# Designing a minibinder for a putative pterin-4-alpha-carbinolamine dehydratase

A phenylalanine projected from a helix of the target, a putative pterin-4-alpha-carbinolamine dehydratase, and all three helices of an 89-residue minibinder converged on it. All structures and outcomes here were computed, with no measured affinities behind them.

Target sequence: MPRLSEAEIAEQLAQRPDWSLENNEIVRTFRLANFPAAIAFVTHVAFLAEAAGHHPDIDIRYNRVRLALTTHDAGGLTEKDFALAAAIDEIMG

Starting binder: MRKEKKKEIAEELKEILKQAIKEVDEDNLNDDIFYRIIDLIKRYLELSNKPVTIRVDDGKQEEKLSDKDKKIFKATFKKVIDLLDKLFE

Modelled complex:
């Protein structure tokens, strides 16, 4: 999967304003109602990612879940990162 | 061997998710179950040779789920059970 150019990244992020670019990663922090909701969300994300064959970094702090996506083999962002971000956003609606 | 181990963890996880749904219905949800879920997720992902960093800091606060939150919680775990079934078809 080829690494996206800066222009391609900007185009993708324009369509997903809740995600931000941080050091060759795209990052979003989700605020859930409570800890049980955060765990349910993370469980869903983990196996959605497993089914897609692409995995985020996951950080859980109480009701906040930070997800960070990058394609390590490409040394940056690829279409896989944005496809998974889109699928994750659809969990939230 | 890794596939068989993943399947064993997935079956164990499905049973724990079903237990969580039942505990929500009975208004008897125990925080301990969330740590068991996280442990299984970590063990599963480690078998993929690309482990994901999961850090948990729960603060050990008492939490009450609204009726809306209970519905979302149960629906989410049912979807995960379906995903786990499909992964091992």
């Amino acid at each position: 999967m080829p690494r996206l150019s800066e222009a391609e990244i900007a185009e993708q992020l324009a369509q997903r304003p809740d995600w931000s670019l941080e050091n060759n990663e795209i990052v979003r922090t989700f605020r859930l109602a409570n800890f049980p909701a955060a765990i349910a969300f993370v469980t869903h994300v983990a196996f959605l990612a497993e089914a897609a064959g692409h995995h985020p970094d996951i950080d859980i702090r109480y009701n906040r879940v930070r997800l960070a996506l990058t394609t390590h083999d490409a040394g940056g962002l690829t279409e896989k990162d944005f496809a998974l971000a889109a699928a994750i956003d659809e969990i939230m609606g | 061997m890794r596939k068989e181990k993943k399947k064993e963890i997935a079956e164990e996880l499905k049973e724990i998710l079903k237990q969580a749904i039942k505990e929500v219905d009975e208004d008897n949800l125990n925080d301990d179950i969330f740590y068991r879920i996280i442990d299984l997720i970590k063990r599963y992902l480690e078998l993929s040779n690309k482990p994901v960093t999961i850090r948990v800091d729960d603060g050990k606060q008492e939490e009450k789920l609204s009726d809306k939150d209970k519905k979302i919680f149960k629906a989410t775990f049912k979807k995960v059970i379906d995903l786990l079934d499909k992964l091992f078809e």

That residue, target Phe47, shared its helix with Phe35, Pro36, Ile39, Ala40 and Thr43. Alongside, the binder's strand paired with target Ile58 and Ile60. Each variant was built on and compared with the baseline, the best design so far, and its edits were carried forward only if predicted binding improved.

## 1. I41H + D57M + G59M

Binder Ile41 lay against target Thr43 and Phe47; in the binder's loop, Asp57 bonded to target Ile60's backbone and Gly59 grazed target Tyr62. The model suggested that these edits left affinity far lower than before. Both methionines added contacts and His41 hydrogen-bonded to target Thr43, but burying a polar ring may have cost more.

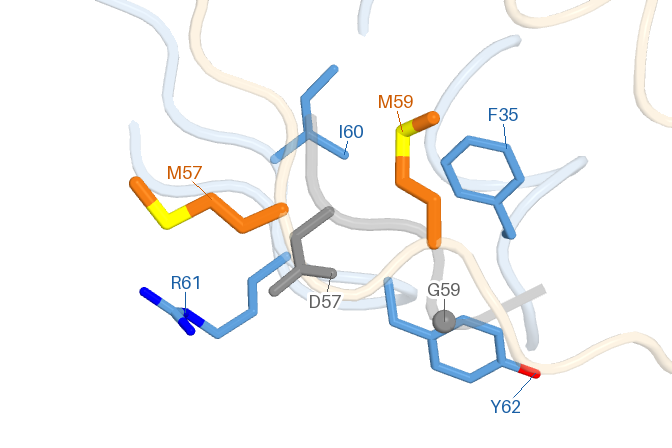
D57M + G59M, with old side chains gray, new ones orange, and target Phe35, Ile60, Arg61 and Tyr62 blue. The close-ups each come from a single predicted structure, whose polar contacts are dashed; the text follows the consensus of the predictions, so the two can differ.

## 2. L13F + L83K

Binder Leu13 and Leu83 met target Phe47 from the first and third helices. Predicted binding was severely impaired. Phe13 reached target Thr43 as well, while Lys83 left target Phe47 for His44. Either crowding or the loss of nonpolar cover could have been responsible.

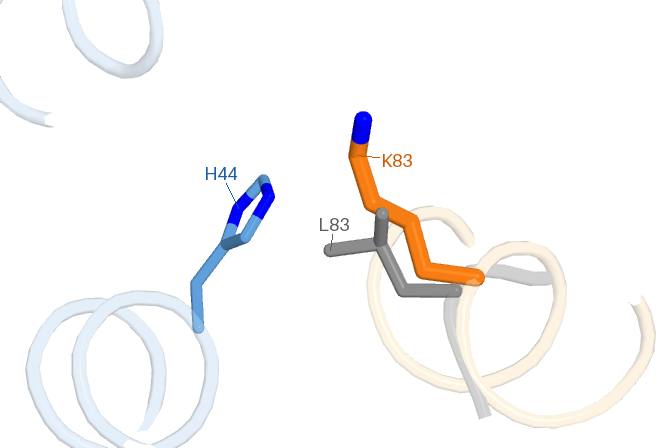
L83K and target His44, with the old binder superimposed on the new pose.

## 3. L17V + D58I + L84M

Binder Leu17 touched target Thr43, Leu84 touched target Phe47, and Asp58 had no stable partner. The modelled interaction suffered. Met84 kept its contact and binder Ile58 found none, while Val17 lost Thr43, probably because it was too short.

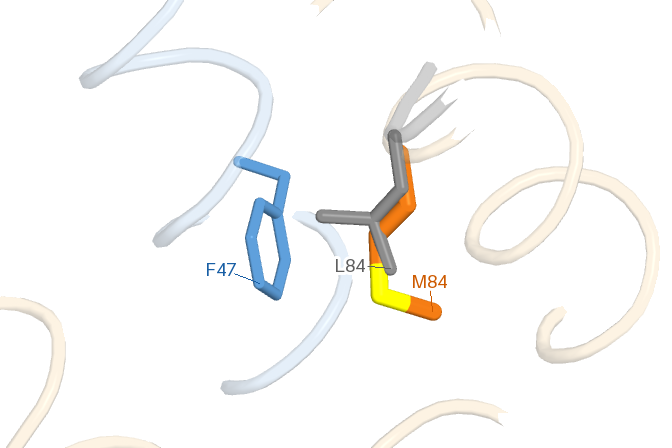
L84M beside target Phe47.

## 4. F77H + L83P

In the binder's third helix, Phe77 covered target Ala40 and Thr43, and Leu83 met target Phe47. The variant was predicted to underperform the baseline by a wide margin. His77 retained only Ala40, and Pro83 made no lasting contact. Proline, lacking a backbone NH, may also have distorted the helix.

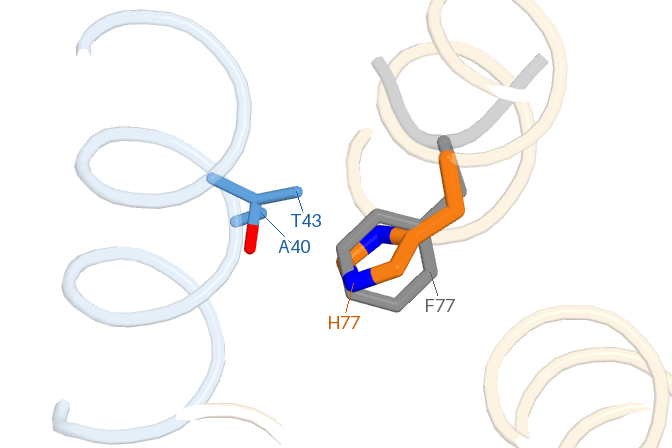
F77H with target Ala40 and Thr43.

## 5. L13D + Y44N

Binder Leu13 and Tyr44 both rested on target Phe47, and the tyrosine hydrogen-bonded to target Glu50. Computed binding deteriorated sharply. Both replacements still touched Phe47, but the bond to Glu50 disappeared. Small polar groups were probably poor partners for the aromatic ring.

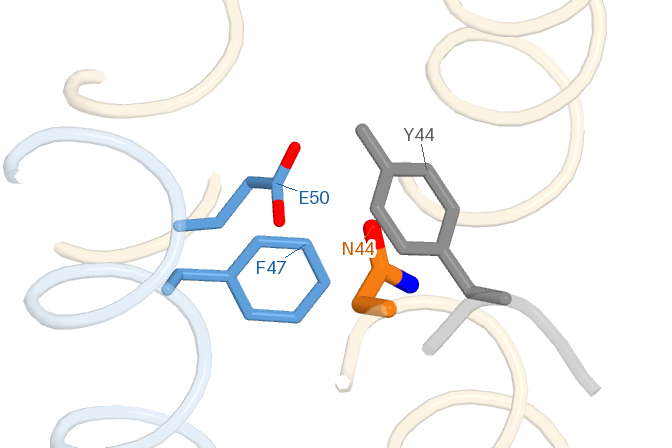
Y44N with target Phe47 and Glu50.

## 6. D57E + E63A

Binder Asp57 bonded to target Ile60's backbone, and Glu63, also in a loop, touched target Asn34 and Pro36. The predicted binding outlook was neutral. Glu57 added a salt bridge to target Arg61, whereas Ala63 lost its partners. The changes may have cancelled, or each mattered little.

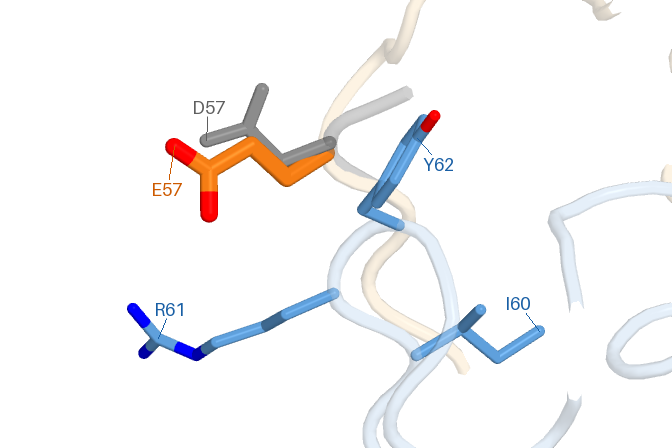
D57E near target Ile60, Arg61 and Tyr62.

## 7. V52A + D58Y

In the loops flanking the binder's strand, Val52 touched target His55 and Asp58 lacked a regular partner. The model put affinity higher than before, and this variant became the baseline. Ala52 kept His55, Tyr58 reached target Phe35, and binder Thr53 gained hydrogen bonds to target Asp57. Aromatic packing, a better seated strand, or both may have helped.

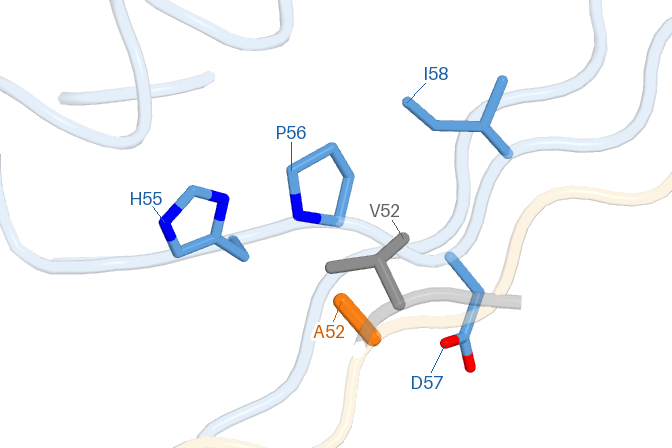
V52A beside target His55, Pro56, Asp57 and Ile58.

## 8. K6A + T53H

Binder Lys6 formed a salt bridge with target Glu50, and Thr53 hydrogen-bonded to target Asp57 and Ile58. Binding was predicted to be impaired. The salt bridge vanished and His53 kept only the backbone bonds, suggesting that at least one of the lost polar interactions had been useful.

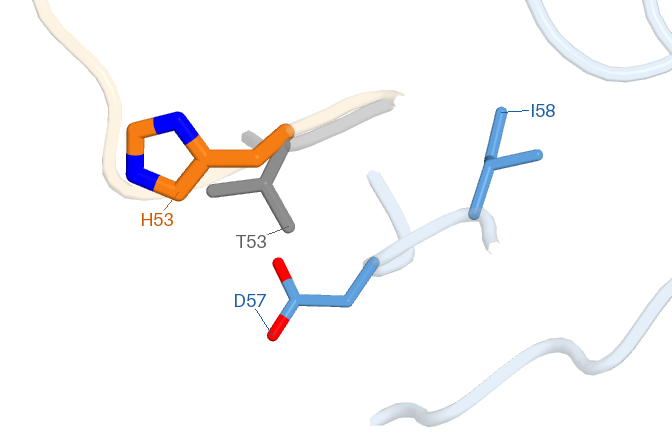
T53H opposite target Asp57 and Ile58.

## 9. F34L + G59S

Phe34, in the binder's second helix, sat against target Phe35, Pro36 and Ile39; Gly59 skimmed target Tyr62. The computed interaction was essentially unaffected. Leu34 kept the same partners, so a ring seemed dispensable there. Ser59 settled against Tyr62, while binder Thr53 lost its bonds to target Asp57.

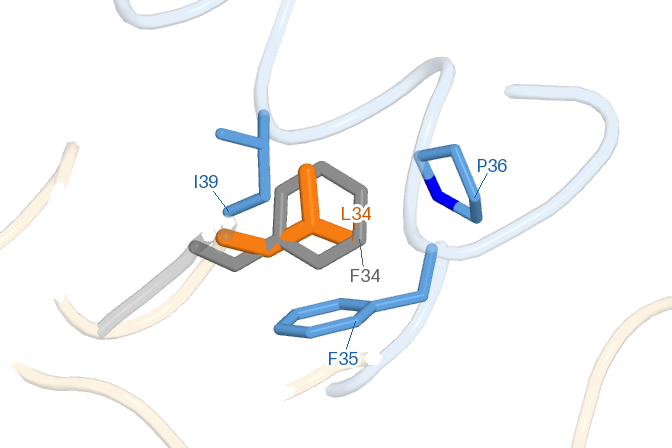
F34L with target Phe35, Pro36 and Ile39.

## 10. V56I + G59P

Val56, on the binder's strand, contacted target Phe35 and Ile60, and Gly59 lay just within reach of target Tyr62. In the prediction, the variant underperformed the baseline. Ile56 kept both partners, but Pro59 had none, and hydrogen bonds to target Asp57 and Tyr62 were lost. Proline may have constrained the loop unfavorably.

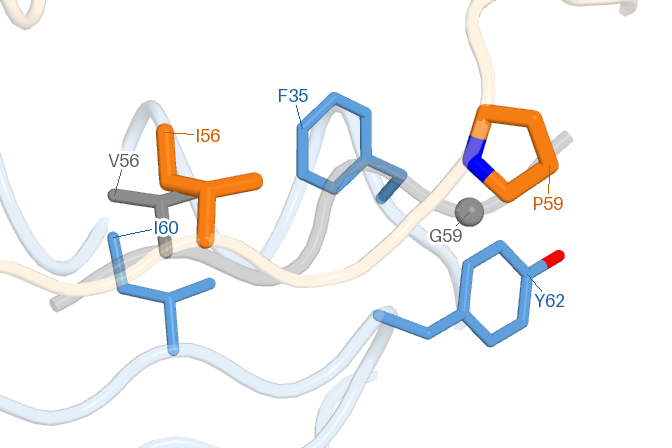
V56I + G59P with target Phe35, Ile60 and Tyr62.

## 11. I38H + V80Y

Binder Ile38 met target Ile39, and Val80 lay against target Thr43 and His44. Predicted binding deteriorated drastically. The binder could not be placed reliably, so no new contacts were available to explain the result. A buried histidine or an oversized tyrosine was a plausible cause.

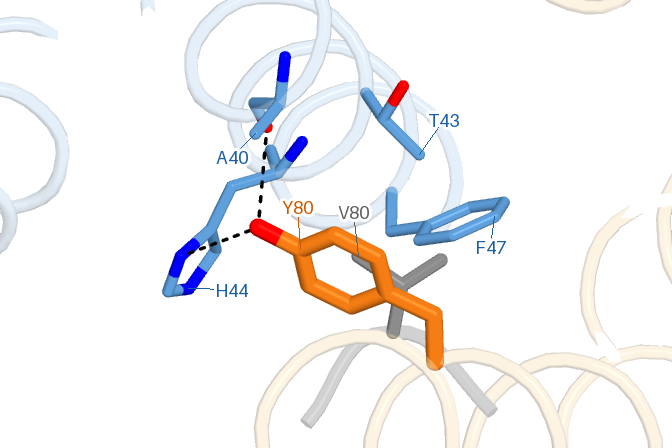
V80Y with target Ala40, Thr43, His44 and Phe47.

## 12. L17H + Q61V

Binder Leu17 contacted target Thr43, and loop residue Gln61 touched target Phe35 and Pro36. The modelled outlook was strongly negative. Val61 retained its partners, but His17 hardly reached Thr43, and binder Ile41 lost target Phe47. The polar histidine may have disturbed the packing of the helices.

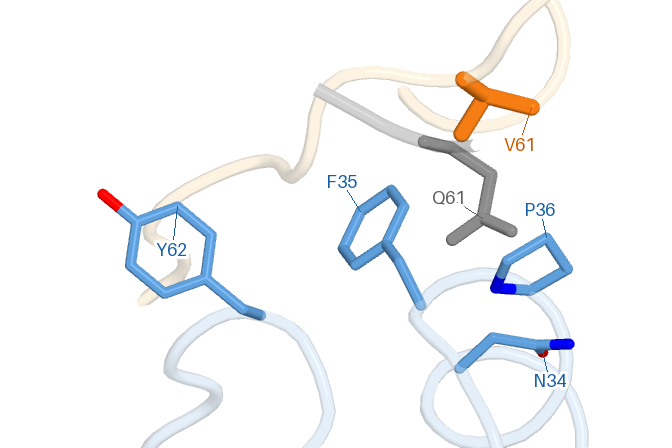
Q61V near target Asn34, Phe35, Pro36 and Tyr62.

## 13. F34L + S48L

Binder Phe34 covered target Phe35, Pro36 and Ile39, while loop residue Ser48 hydrogen-bonded to target Glu50. The model suggested higher affinity, making this the new baseline. Leu34 preserved its contacts, and Leu48 traded the hydrogen bond for packing against target His55. The neutral result of variant 9, which also carried F34L, hinted at a role for Leu48 without isolating it.

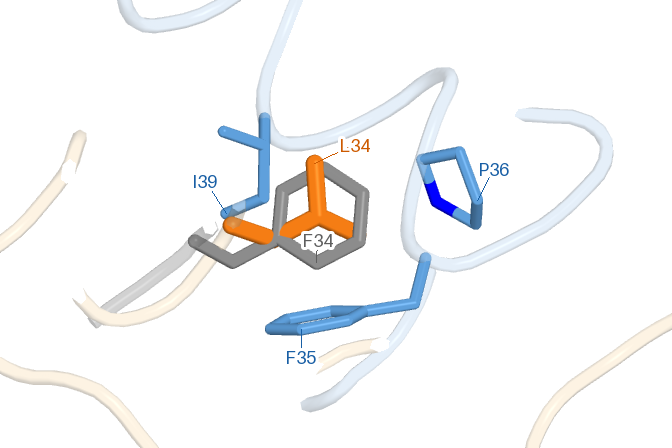
F34L against target Phe35, Pro36 and Ile39.

## 14. K6I + I54K + K60I

Binder Lys6 paired with target Glu50, Ile54 nestled against target Ile58 and Ile60, and Lys60 touched target Tyr62. Computed binding was greatly impaired. Neither new isoleucine held a contact. Lys54 formed a salt bridge with target Asp57 but gave up the nonpolar packing between the strands, probably a poor exchange.

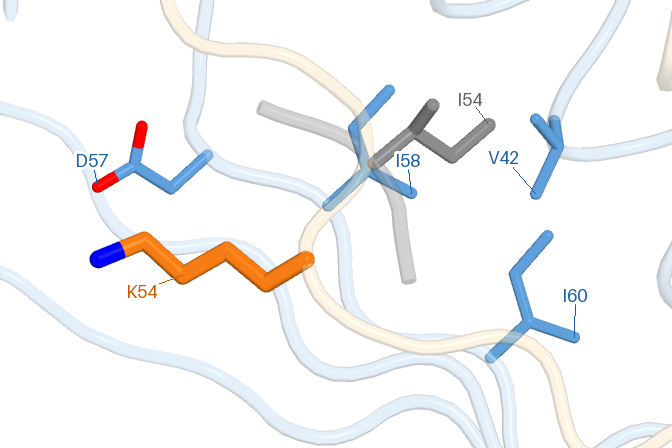
I54K with target Val42, Asp57, Ile58 and Ile60.

## 15. E63D + L83I

Binder Glu63 touched target Asn34, and Leu83 lay on target Phe47 and Leu48. The predicted interaction was little changed, so the baseline stood. Asp63 lost its contact, which was apparently expendable, while Ile83 kept both hydrophobic partners.

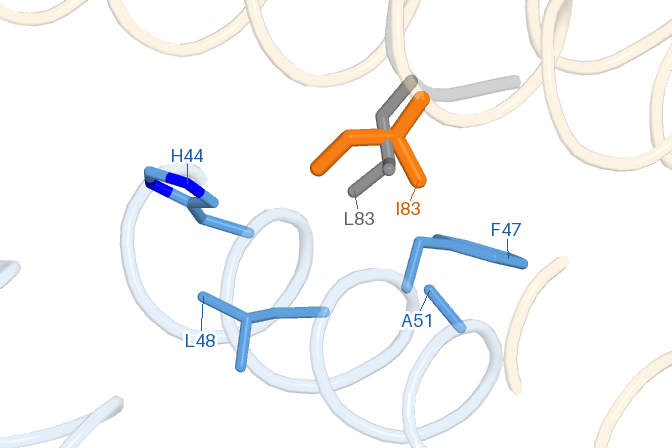
L83I with target His44, Phe47, Leu48 and Ala51.

## 16. K60R + D69E + F77Y

Binder Lys60 touched target Tyr62, Asp69 hydrogen-bonded to target Asn34, and Phe77 covered target Ala40 and Thr43. The variant fell short of the baseline in predicted binding. Arg60 only brushed Tyr62, Glu69 kept its bond and added target Ala33, and Tyr77 kept both partners. These contacts explained little, though burying the tyrosine hydroxyl may have been costly.

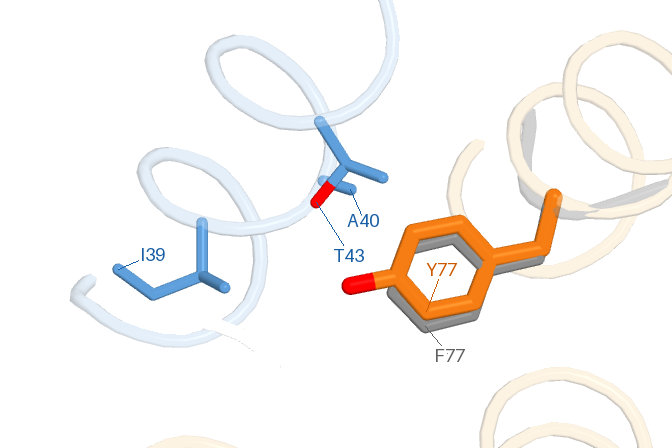
F77Y beside target Ile39, Ala40 and Thr43.

## 17. V56L + E63D + L83I

In this baseline, binder Val56 touched only target Ile60; Glu63 met target Asn34, and Leu83 met target Phe47 and Leu48. Predicted binding improved, and the edits were kept. Leu56 spanned target Phe35 and Ile60, Asp63 had no partner, and Ile83 retained Phe47. Variant 15 differed only in lacking V56L, which pointed to that edit. Leucine's shape may have suited the gap; isoleucine had reached the same partners in variant 10, but alongside a proline edit.

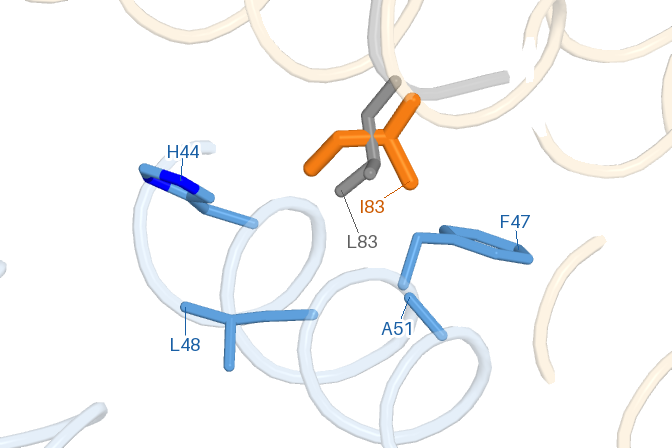
L83I near target His44, Phe47, Leu48 and Ala51.

## What this target wants from a binder

The best design was variant 17, predicted to bind far better than the start. It carried F34L + S48L + V52A + V56L + D58Y + E63D + L83I.

Final binder: MRKEKKKEIAEELKEILKQAIKEVDEDNLNDDILYRIIDLIKRYLELLNKPATIRLDYGKQEDKLSDKDKKIFKATFKKVIDILDKLFE

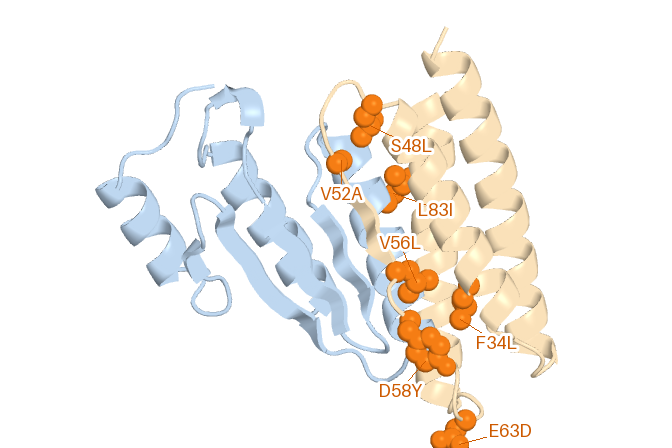
The final complex, with the target pale blue, the binder pale orange, and side chains that differ from the start as orange spheres.

The predictions favored nonpolar cover along the target helix. Binder Leu13, Ile41, Tyr44, Leu84 and leucine or isoleucine at 83 surrounded target Phe47. Binder Leu17, Phe77 and Val80 covered target Thr43, while Leu34 and Ile38 met target Ile39.

They also favored backbone pairing with the target strand, supported by hydrophobic side chains at binder positions 54 and 56, with Leu48 and a small Ala52 against target His55. Binder Tyr58 ended up against target Tyr62. The favored designs kept polar links from binder Lys6 and Tyr44 to target Glu50, and from binder Thr53 to target Asp57. Binder position 63 appeared tolerant.

Because edits came in groups, the cautions are inferences. The predictions disfavored variants with polar or charged groups at the hydrophobic positions, proline at binder 59 or 83, a shorter side chain at 17, or a bulky one at 80. Where a polar residue replaced a hydrophobic one, a new hydrogen bond or salt bridge did not rescue the variant.